# Nanobody substitutions against a bacterial toxin

An arginine on a helix of this bacterial toxin offers a binder both a positive charge and a long side chain to pack against. The site around it is mostly helical, with a short stretch of strand.

Toxin: MLSYRLSKRAEKDLGNIAVYSIQNFGLRQARLYRDGLFKTFDMICEFPMIGSDQNHIKKNVRRQVYESHSIYYRIDANAIFILRILGPGEDPLRHLT

Starting nanobody (VHH): QVQLQESGGGLVQPGGSLRLSCAASGFTDRVFASYWVRQAPEKGLEWVSVIDDDDGNKYYADSVKGRFTVSRDNAKNTLYLQMNSLKPEDAAQYYCAKIILSSRYYFGDVRGQGTQVTVSS

Modelled complex:
Amino acid sequence: MLSYRLSKRAEKDLGNIAVYSIQNFGLRQARLYRDGLFKTFDMICEFPMIGSDQNHIKKNVRRQVYESHSIYYRIDANAIFILRILGPGEDPLRHLT
Amino acid sequence: QVQLQESGGGLVQPGGSLRLSCAASGFTDRVFASYWVRQAPEKGLEWVSVIDDDDGNKYYADSVKGRFTVSRDNAKNTLYLQMNSLKPEDAAQYYCAKIILSSRYYFGDVRGQGTQVTVSS
Repeated sequence: MLSYRLSKRAEKDLGNIAVYSIQNFGLRQARLYRDGLFKTFDMICEFPMIGSDQNHIKKNVRRQVYESHSIYYRIDANAIFILRILGPGEDPLRHLT
Repeated sequence: QVQLQESGGGLVQPGGSLRLSCAASGFTDRVFASYWVRQAPEKGLEWVSVIDDDDGNKYYADSVKGRFTVSRDNAKNTLYLQMNSLKPEDAAQYYCAKIILSSRYYFGDVRGQGTQVTVSS
């Protein structure tokens, strides 16, 4: 099973999601949402090809959806690199380049 | 290990002010957000204020907006909550918390023991 790493921008994306979730849904729901995101990262590590191919945006990038967010990642030499975690209305062309 | 310790609670009259402090120690992990929550008797936890640790933006629950101010002193690793115009409904146990990445597989909260705020006439 592959491991995963988060880009610095993906770490920031997680922080923004956490703050937004607390403000809009409260602490309990914010924690459940984060748990689901990290479970999805584990699923990507188990099945690296599960995300849809995004070559039209950037070579070797794949996309997996969790609820209202899209997880953009690439498969490095036996590791998953989480590039971005983008929400509704965030243009992947703008945020991946 | 990582620890958060709140202080500055006490008894205050309605309309009064208190300043809560949250001293942090042992943090080697990246912190994404710092926040205050409170719990009144027989109620769930209610978020009060959040500060985004990367950009410093501050957010407040509607019930405290305009009355409470969150701030931090990075040199002292201390988070503050200035509470003005206190009301009886603000009486609660107040906790500070931080959202951290403690390993590449974990993104979770650390919370202190709390400090009591009592508002009585």

All structures and effects here are computed, not measured, and come from comparing predicted interfaces. Numbering runs sequentially along each chain, without an antibody scheme. Substitutions are made in the baseline, the best nanobody so far, and residues belong to the nanobody unless marked as the toxin's.

## p.Arg30Asn + p.Asp109Trp

Arg30 in CDR1 forms a salt bridge with toxin Glu11 and lies near the like charge of toxin Lys8. Asp109 in CDR3 pairs with toxin Arg31 and Arg34. The predicted effect is strongly negative, and the baseline stays. The variant has no reliable pose, so its contacts are unknown. Losing salt bridges from both loops is a plausible cause.

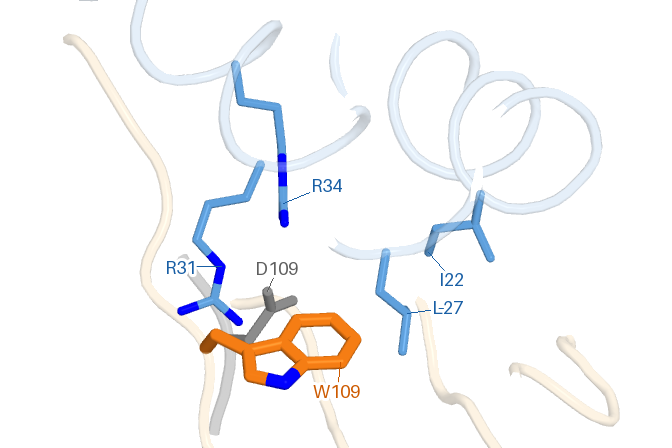
p.Asp109Trp laid onto the earlier pose, with the old side chain gray, the new one orange, and toxin Ile22, Leu27, Arg31 and Arg34 blue. Only one of the repeated predictions is pictured each time, with dashes for its possible hydrogen bonds; the text goes by what most predictions agree on, which may be fewer bonds.

## p.Phe32Leu + p.Tyr105Asn

Phe32 in CDR1 rests against toxin Glu11 and Gly15, and Tyr105 in CDR3 against toxin Ser3 and Tyr4. The calculation favors the pair, which enters the baseline. Leu32 meets toxin Leu14 and Gly15, while Asn105 keeps toxin Tyr4. Trading a charged neighbor for a nonpolar one may suit position 32, but this design cannot separate the substitutions.

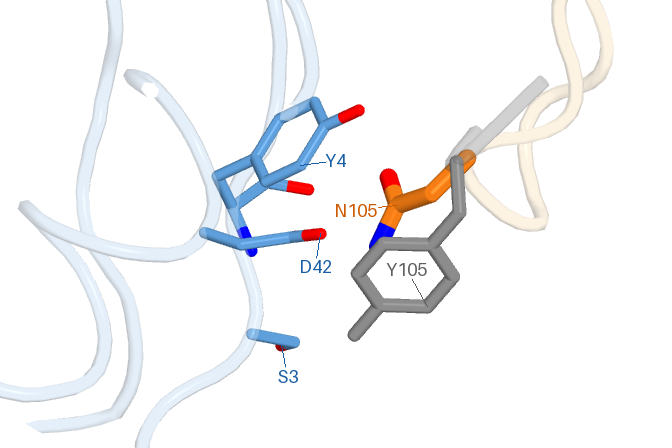
p.Tyr105Asn beside toxin Ser3, Tyr4 and Asp42.

## p.Asp55Glu + p.Phe107Arg

Asp55 in CDR2 pairs with toxin Lys12, and Phe107 in CDR3 lies against toxin Arg34 and Phe38. The predicted effect is neutral, so neither substitution is kept. Glu55 retains the salt bridge and Asp54 gains one to the same lysine, but Arg107 finds no lasting partner, and Leu32 and Asn105 lose packing. Gains and losses may cancel.

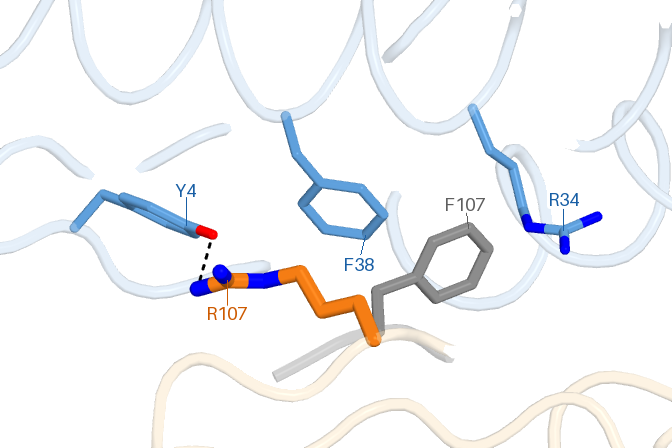
p.Phe107Arg with toxin Tyr4, Arg34 and Phe38.

## p.Phe107Leu

Phe107, against toxin Arg34 and Phe38, now changes alone. The predicted effect is positive, and Leu107 joins the baseline. It keeps both partners, while Asp54 gains a salt bridge to toxin Lys12 and Asn105 reaches toxin Leu6. A smaller hydrophobic side chain may let the rest of the interface settle more closely.

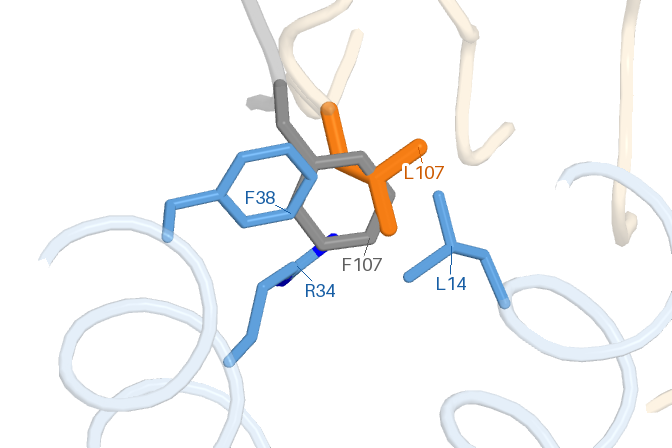
p.Phe107Leu among toxin Leu14, Ala18, Arg34 and Phe38.

## p.Ala33Gly

Ala33 in CDR1 only grazes toxin Val19. The calculation is indifferent to glycine, and alanine stays. Gly33 is just as marginal, suggesting that the methyl group contributes little. New contacts from Asp52 to toxin Val19 and from Ile99 to toxin Ala18 bring no net benefit.

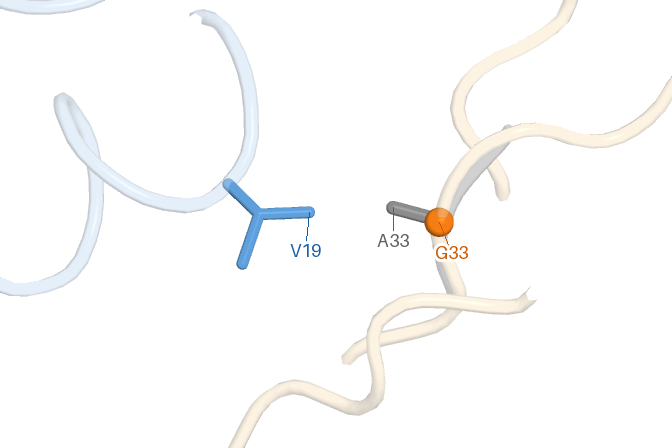
p.Ala33Gly near toxin Val19.

## p.Asn105Arg

Asn105 makes a backbone hydrogen bond to toxin Tyr4 and packs against that residue and toxin Leu6. Arginine comes out about level and is not adopted. It keeps the hydrogen bond, which needs no particular side chain, but loses toxin Leu6. Neighboring Arg104 now touches toxin Lys8, where repulsion may offset the added packing.

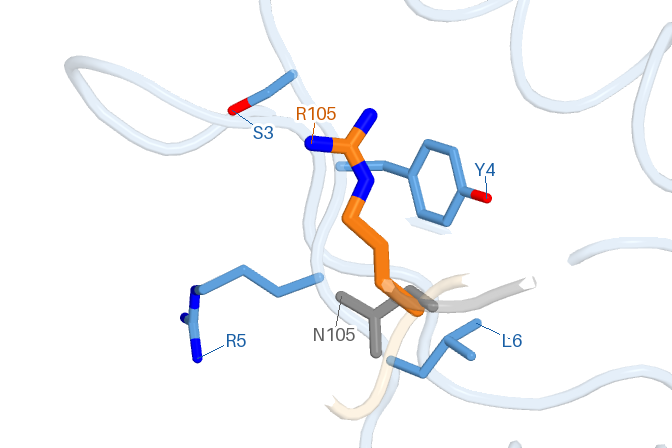
p.Asn105Arg along toxin Ser3, Tyr4, Arg5 and Leu6.

## p.Tyr106Arg

Tyr106 in CDR3 leans on toxin Phe38 and hydrogen-bonds to toxin Asp42. Arginine is favored by the calculation and carried forward. It preserves the packing and turns the hydrogen bond into a salt bridge. The gain probably comes from a side chain that can lie along the ring and also complement the acid.

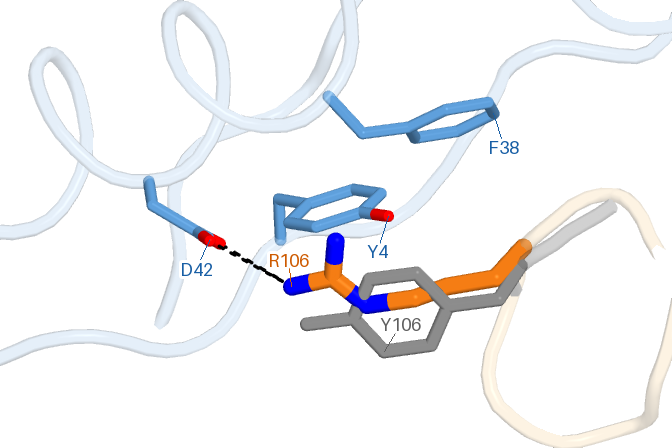
p.Tyr106Arg with toxin Tyr4, Phe38 and Asp42.

## p.Asp52Asn + p.Gly108Glu

Asp52 in CDR2 pairs with toxin Lys12 and touches toxin Val19, whereas Gly108 in CDR3 has no consistent partner. Together the substitutions have a positive predicted effect, and both enter the baseline. Asn52 swaps the salt bridge for a hydrogen bond to toxin Asn16, and Glu108 remains unengaged. Elsewhere, Leu32 picks up toxin Leu14 and Asp55 loses its bridge to toxin Lys12. Less crowding of acids around that lysine may help, though a contribution from Glu108 cannot be excluded.

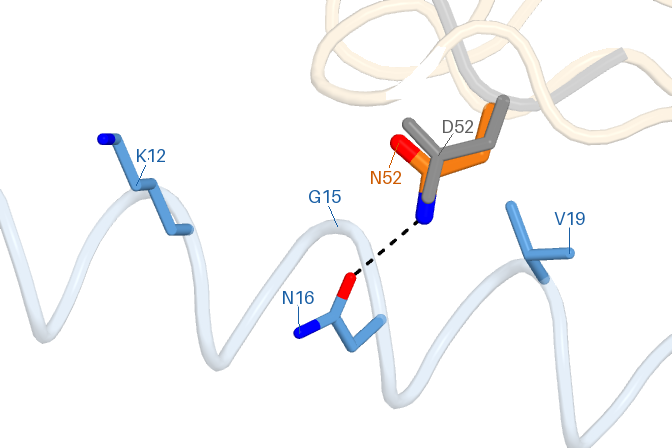
p.Asp52Asn facing toxin Lys12, Gly15, Asn16 and Val19.

## p.Asn52Asp + p.Leu101Phe

Asn52 contacts toxin Asn16 and Val19, and Leu101 in CDR3 sits against toxin Leu6 and Glu11. This design is disfavored by the calculation and dropped. Asp52 only brushes its partners. Phe101 adds toxin Leu14 and Arg30 bonds to the backbone of toxin Lys8, but Leu32, Tyr35 and Asn105 all lose packing. The missing hydrogen bond at 52, crowding by the ring, or both could be responsible.

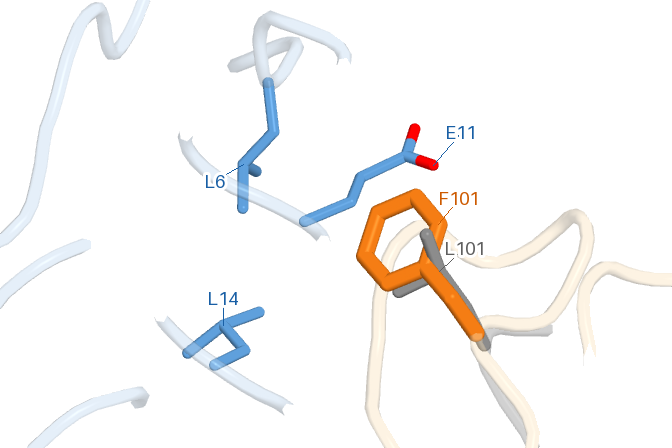
p.Leu101Phe against toxin Leu6, Glu11 and Leu14.

## p.Asn105Tyr

Asn105, lying along toxin Tyr4 and Leu6, reverts to the starting tyrosine. The predicted effect is negligible, so asparagine remains. Tyr105 keeps the backbone hydrogen bond and extends its packing to toxin Arg5. This tolerance hints that Leu32 drove the earlier paired gain, although the surrounding sequence has since changed.

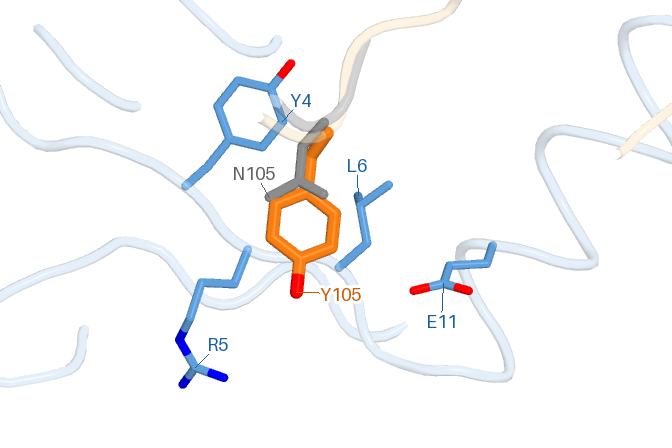
p.Asn105Tyr beside toxin Tyr4, Arg5, Leu6 and Glu11.

## p.Leu107Val

Leu107 nestles against toxin Arg34 and Phe38. Shortening it to valine has a negative predicted effect, and leucine is retained. Val107 has the same partners, so the contacts do not explain the drop. Its shorter, beta-branched shape may fill the space less well.

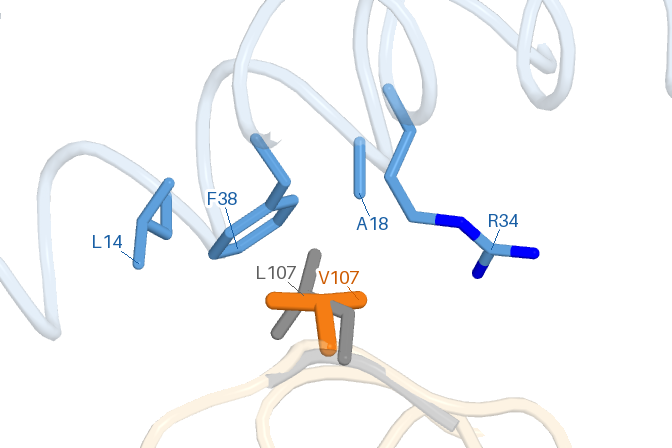
p.Leu107Val among toxin Leu14, Ala18, Arg34 and Phe38.

## p.Ile51Leu

Ile51 in CDR2 makes no sustained contact with the toxin. The calculation finds little difference, leaving the baseline unchanged. Leu51 is equally uninvolved, as expected for a conservative change outside the interface.

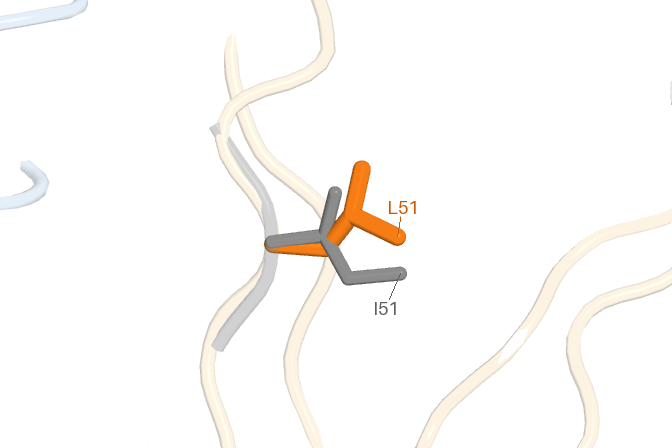
p.Ile51Leu, with no toxin residue close enough to draw.

## p.Arg104Tyr + p.Asp109Trp

In CDR3, Arg104 skims toxin Tyr4 and Asp109 forms a salt bridge with toxin Arg34. The calculation strongly disfavors this design, and it is discarded. Tyr104 stays peripheral. Trp109 spreads over toxin Ile22, Leu27, Ala30 and Arg31, but the salt bridge is gone and Tyr35 loses toxin Ile22. Both designs containing Trp109 fall sharply, suggesting that bulk cannot replace this charge pair, although neither tests it alone.

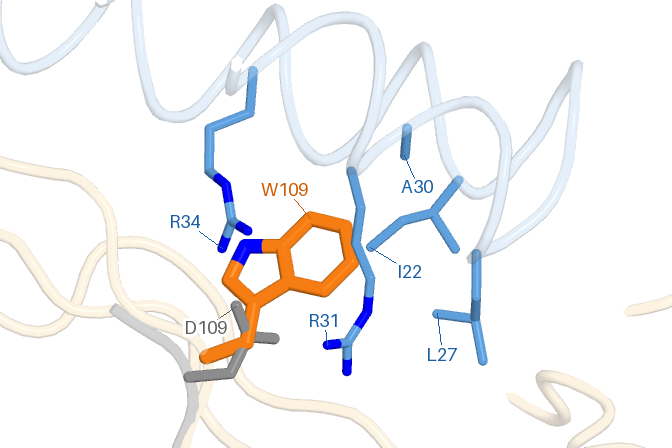
p.Asp109Trp with toxin Ile22, Leu27, Ala30, Arg31 and Arg34.

## p.Tyr59His

Tyr59 in CDR2 covers toxin Val19 and Gln23. With histidine the prediction hardly moves, and tyrosine stays. His59 gives up toxin Val19 but adds a hydrogen bond to toxin Gln23, apparently an even trade.

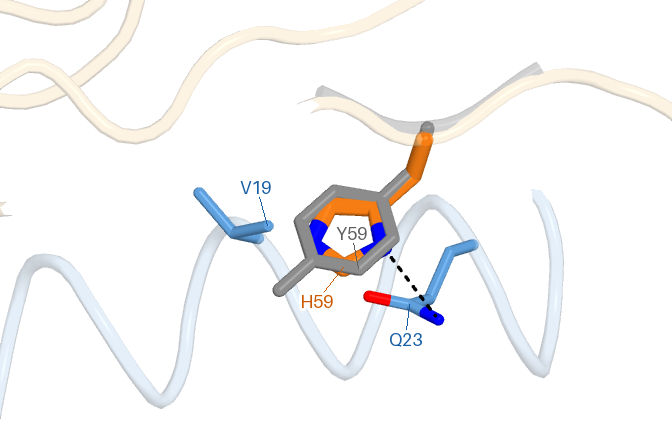
p.Tyr59His next to toxin Val19 and Gln23.

## p.Asn52Thr + p.Asn105Gly

Asn52 bonds to toxin Asn16 and touches toxin Val19, while Asn105 lies along the toxin strand. The predicted effect is negative, so both asparagines remain. Thr52 keeps only its packing, and Gly105 only its backbone hydrogen bond. Leu32 also slips from toxin Leu14, and Asp54 stops packing against toxin Lys12. Each substitution removes an interaction, so either could account for the decline.

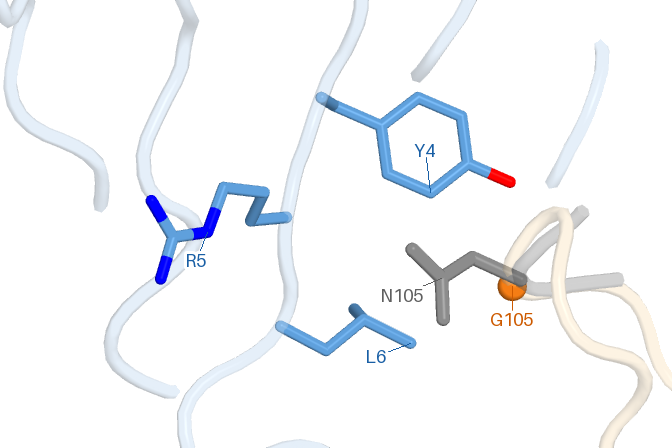
p.Asn105Gly along toxin Tyr4, Arg5 and Leu6.

## p.Arg30His

Arg30 forms a salt bridge with toxin Glu11. Histidine is neither favored nor disfavored, and the baseline holds. His30 scarcely reaches the glutamate, and Leu32 loses toxin Leu14. This bridge seems dispensable, which further implicates position 109 in the result for p.Arg30Asn + p.Asp109Trp.

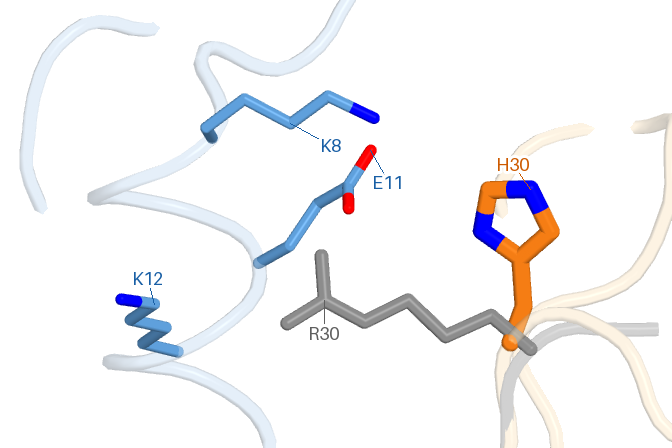
p.Arg30His near toxin Lys8, Glu11 and Lys12.

## p.Phe32Leu + p.Asp52Asn + p.Tyr105Asn + p.Tyr106Arg + p.Phe107Leu + p.Gly108Glu

These substitutions make up the best design overall. The calculation strongly favors it over the starting nanobody, and its interface is predicted with confidence.

Final nanobody: QVQLQESGGGLVQPGGSLRLSCAASGFTDRVLASYWVRQAPEKGLEWVSVINDDDGNKYYADSVKGRFTVSRDNAKNTLYLQMNSLKPEDAAQYYCAKIILSSRNRLEDVRGQGTQVTVSS

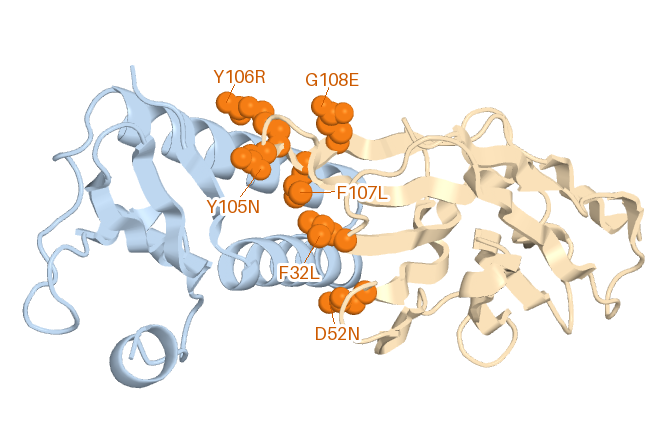
The final complex, with the toxin pale blue, the nanobody pale orange, and side chains that differ from the start as orange spheres.

## What this toxin wants from a binder

In CDR3, the predictions favor complementary charges around a hydrophobic contact: Arg106 for toxin Asp42, Asp109 for toxin Arg34, and Leu107 against toxin Arg34 and Phe38. Leucine does better there than either phenylalanine or valine. Position 105 holds the toxin strand through its backbone and accepts asparagine, arginine or tyrosine.

Elsewhere, the favored designs place Leu32 by toxin Leu14 and a neutral amide, Asn52, by toxin Asn16, though the evidence for both comes from paired substitutions. Asp54 pairs with toxin Lys12. Tyr35, Val37, Trp47 and Val50 cover the nonpolar patch of toxin Val19, Ile22 and Leu27, and alternatives to them are untested. Positions 30, 33, 51 and 59 tolerate the single substitutions tried.

The predictions argue most strongly against designs that replace Asp109 with tryptophan. They also disfavor valine at 107, and giving up Asn52 in combination with either phenylalanine at 101 or glycine at 105.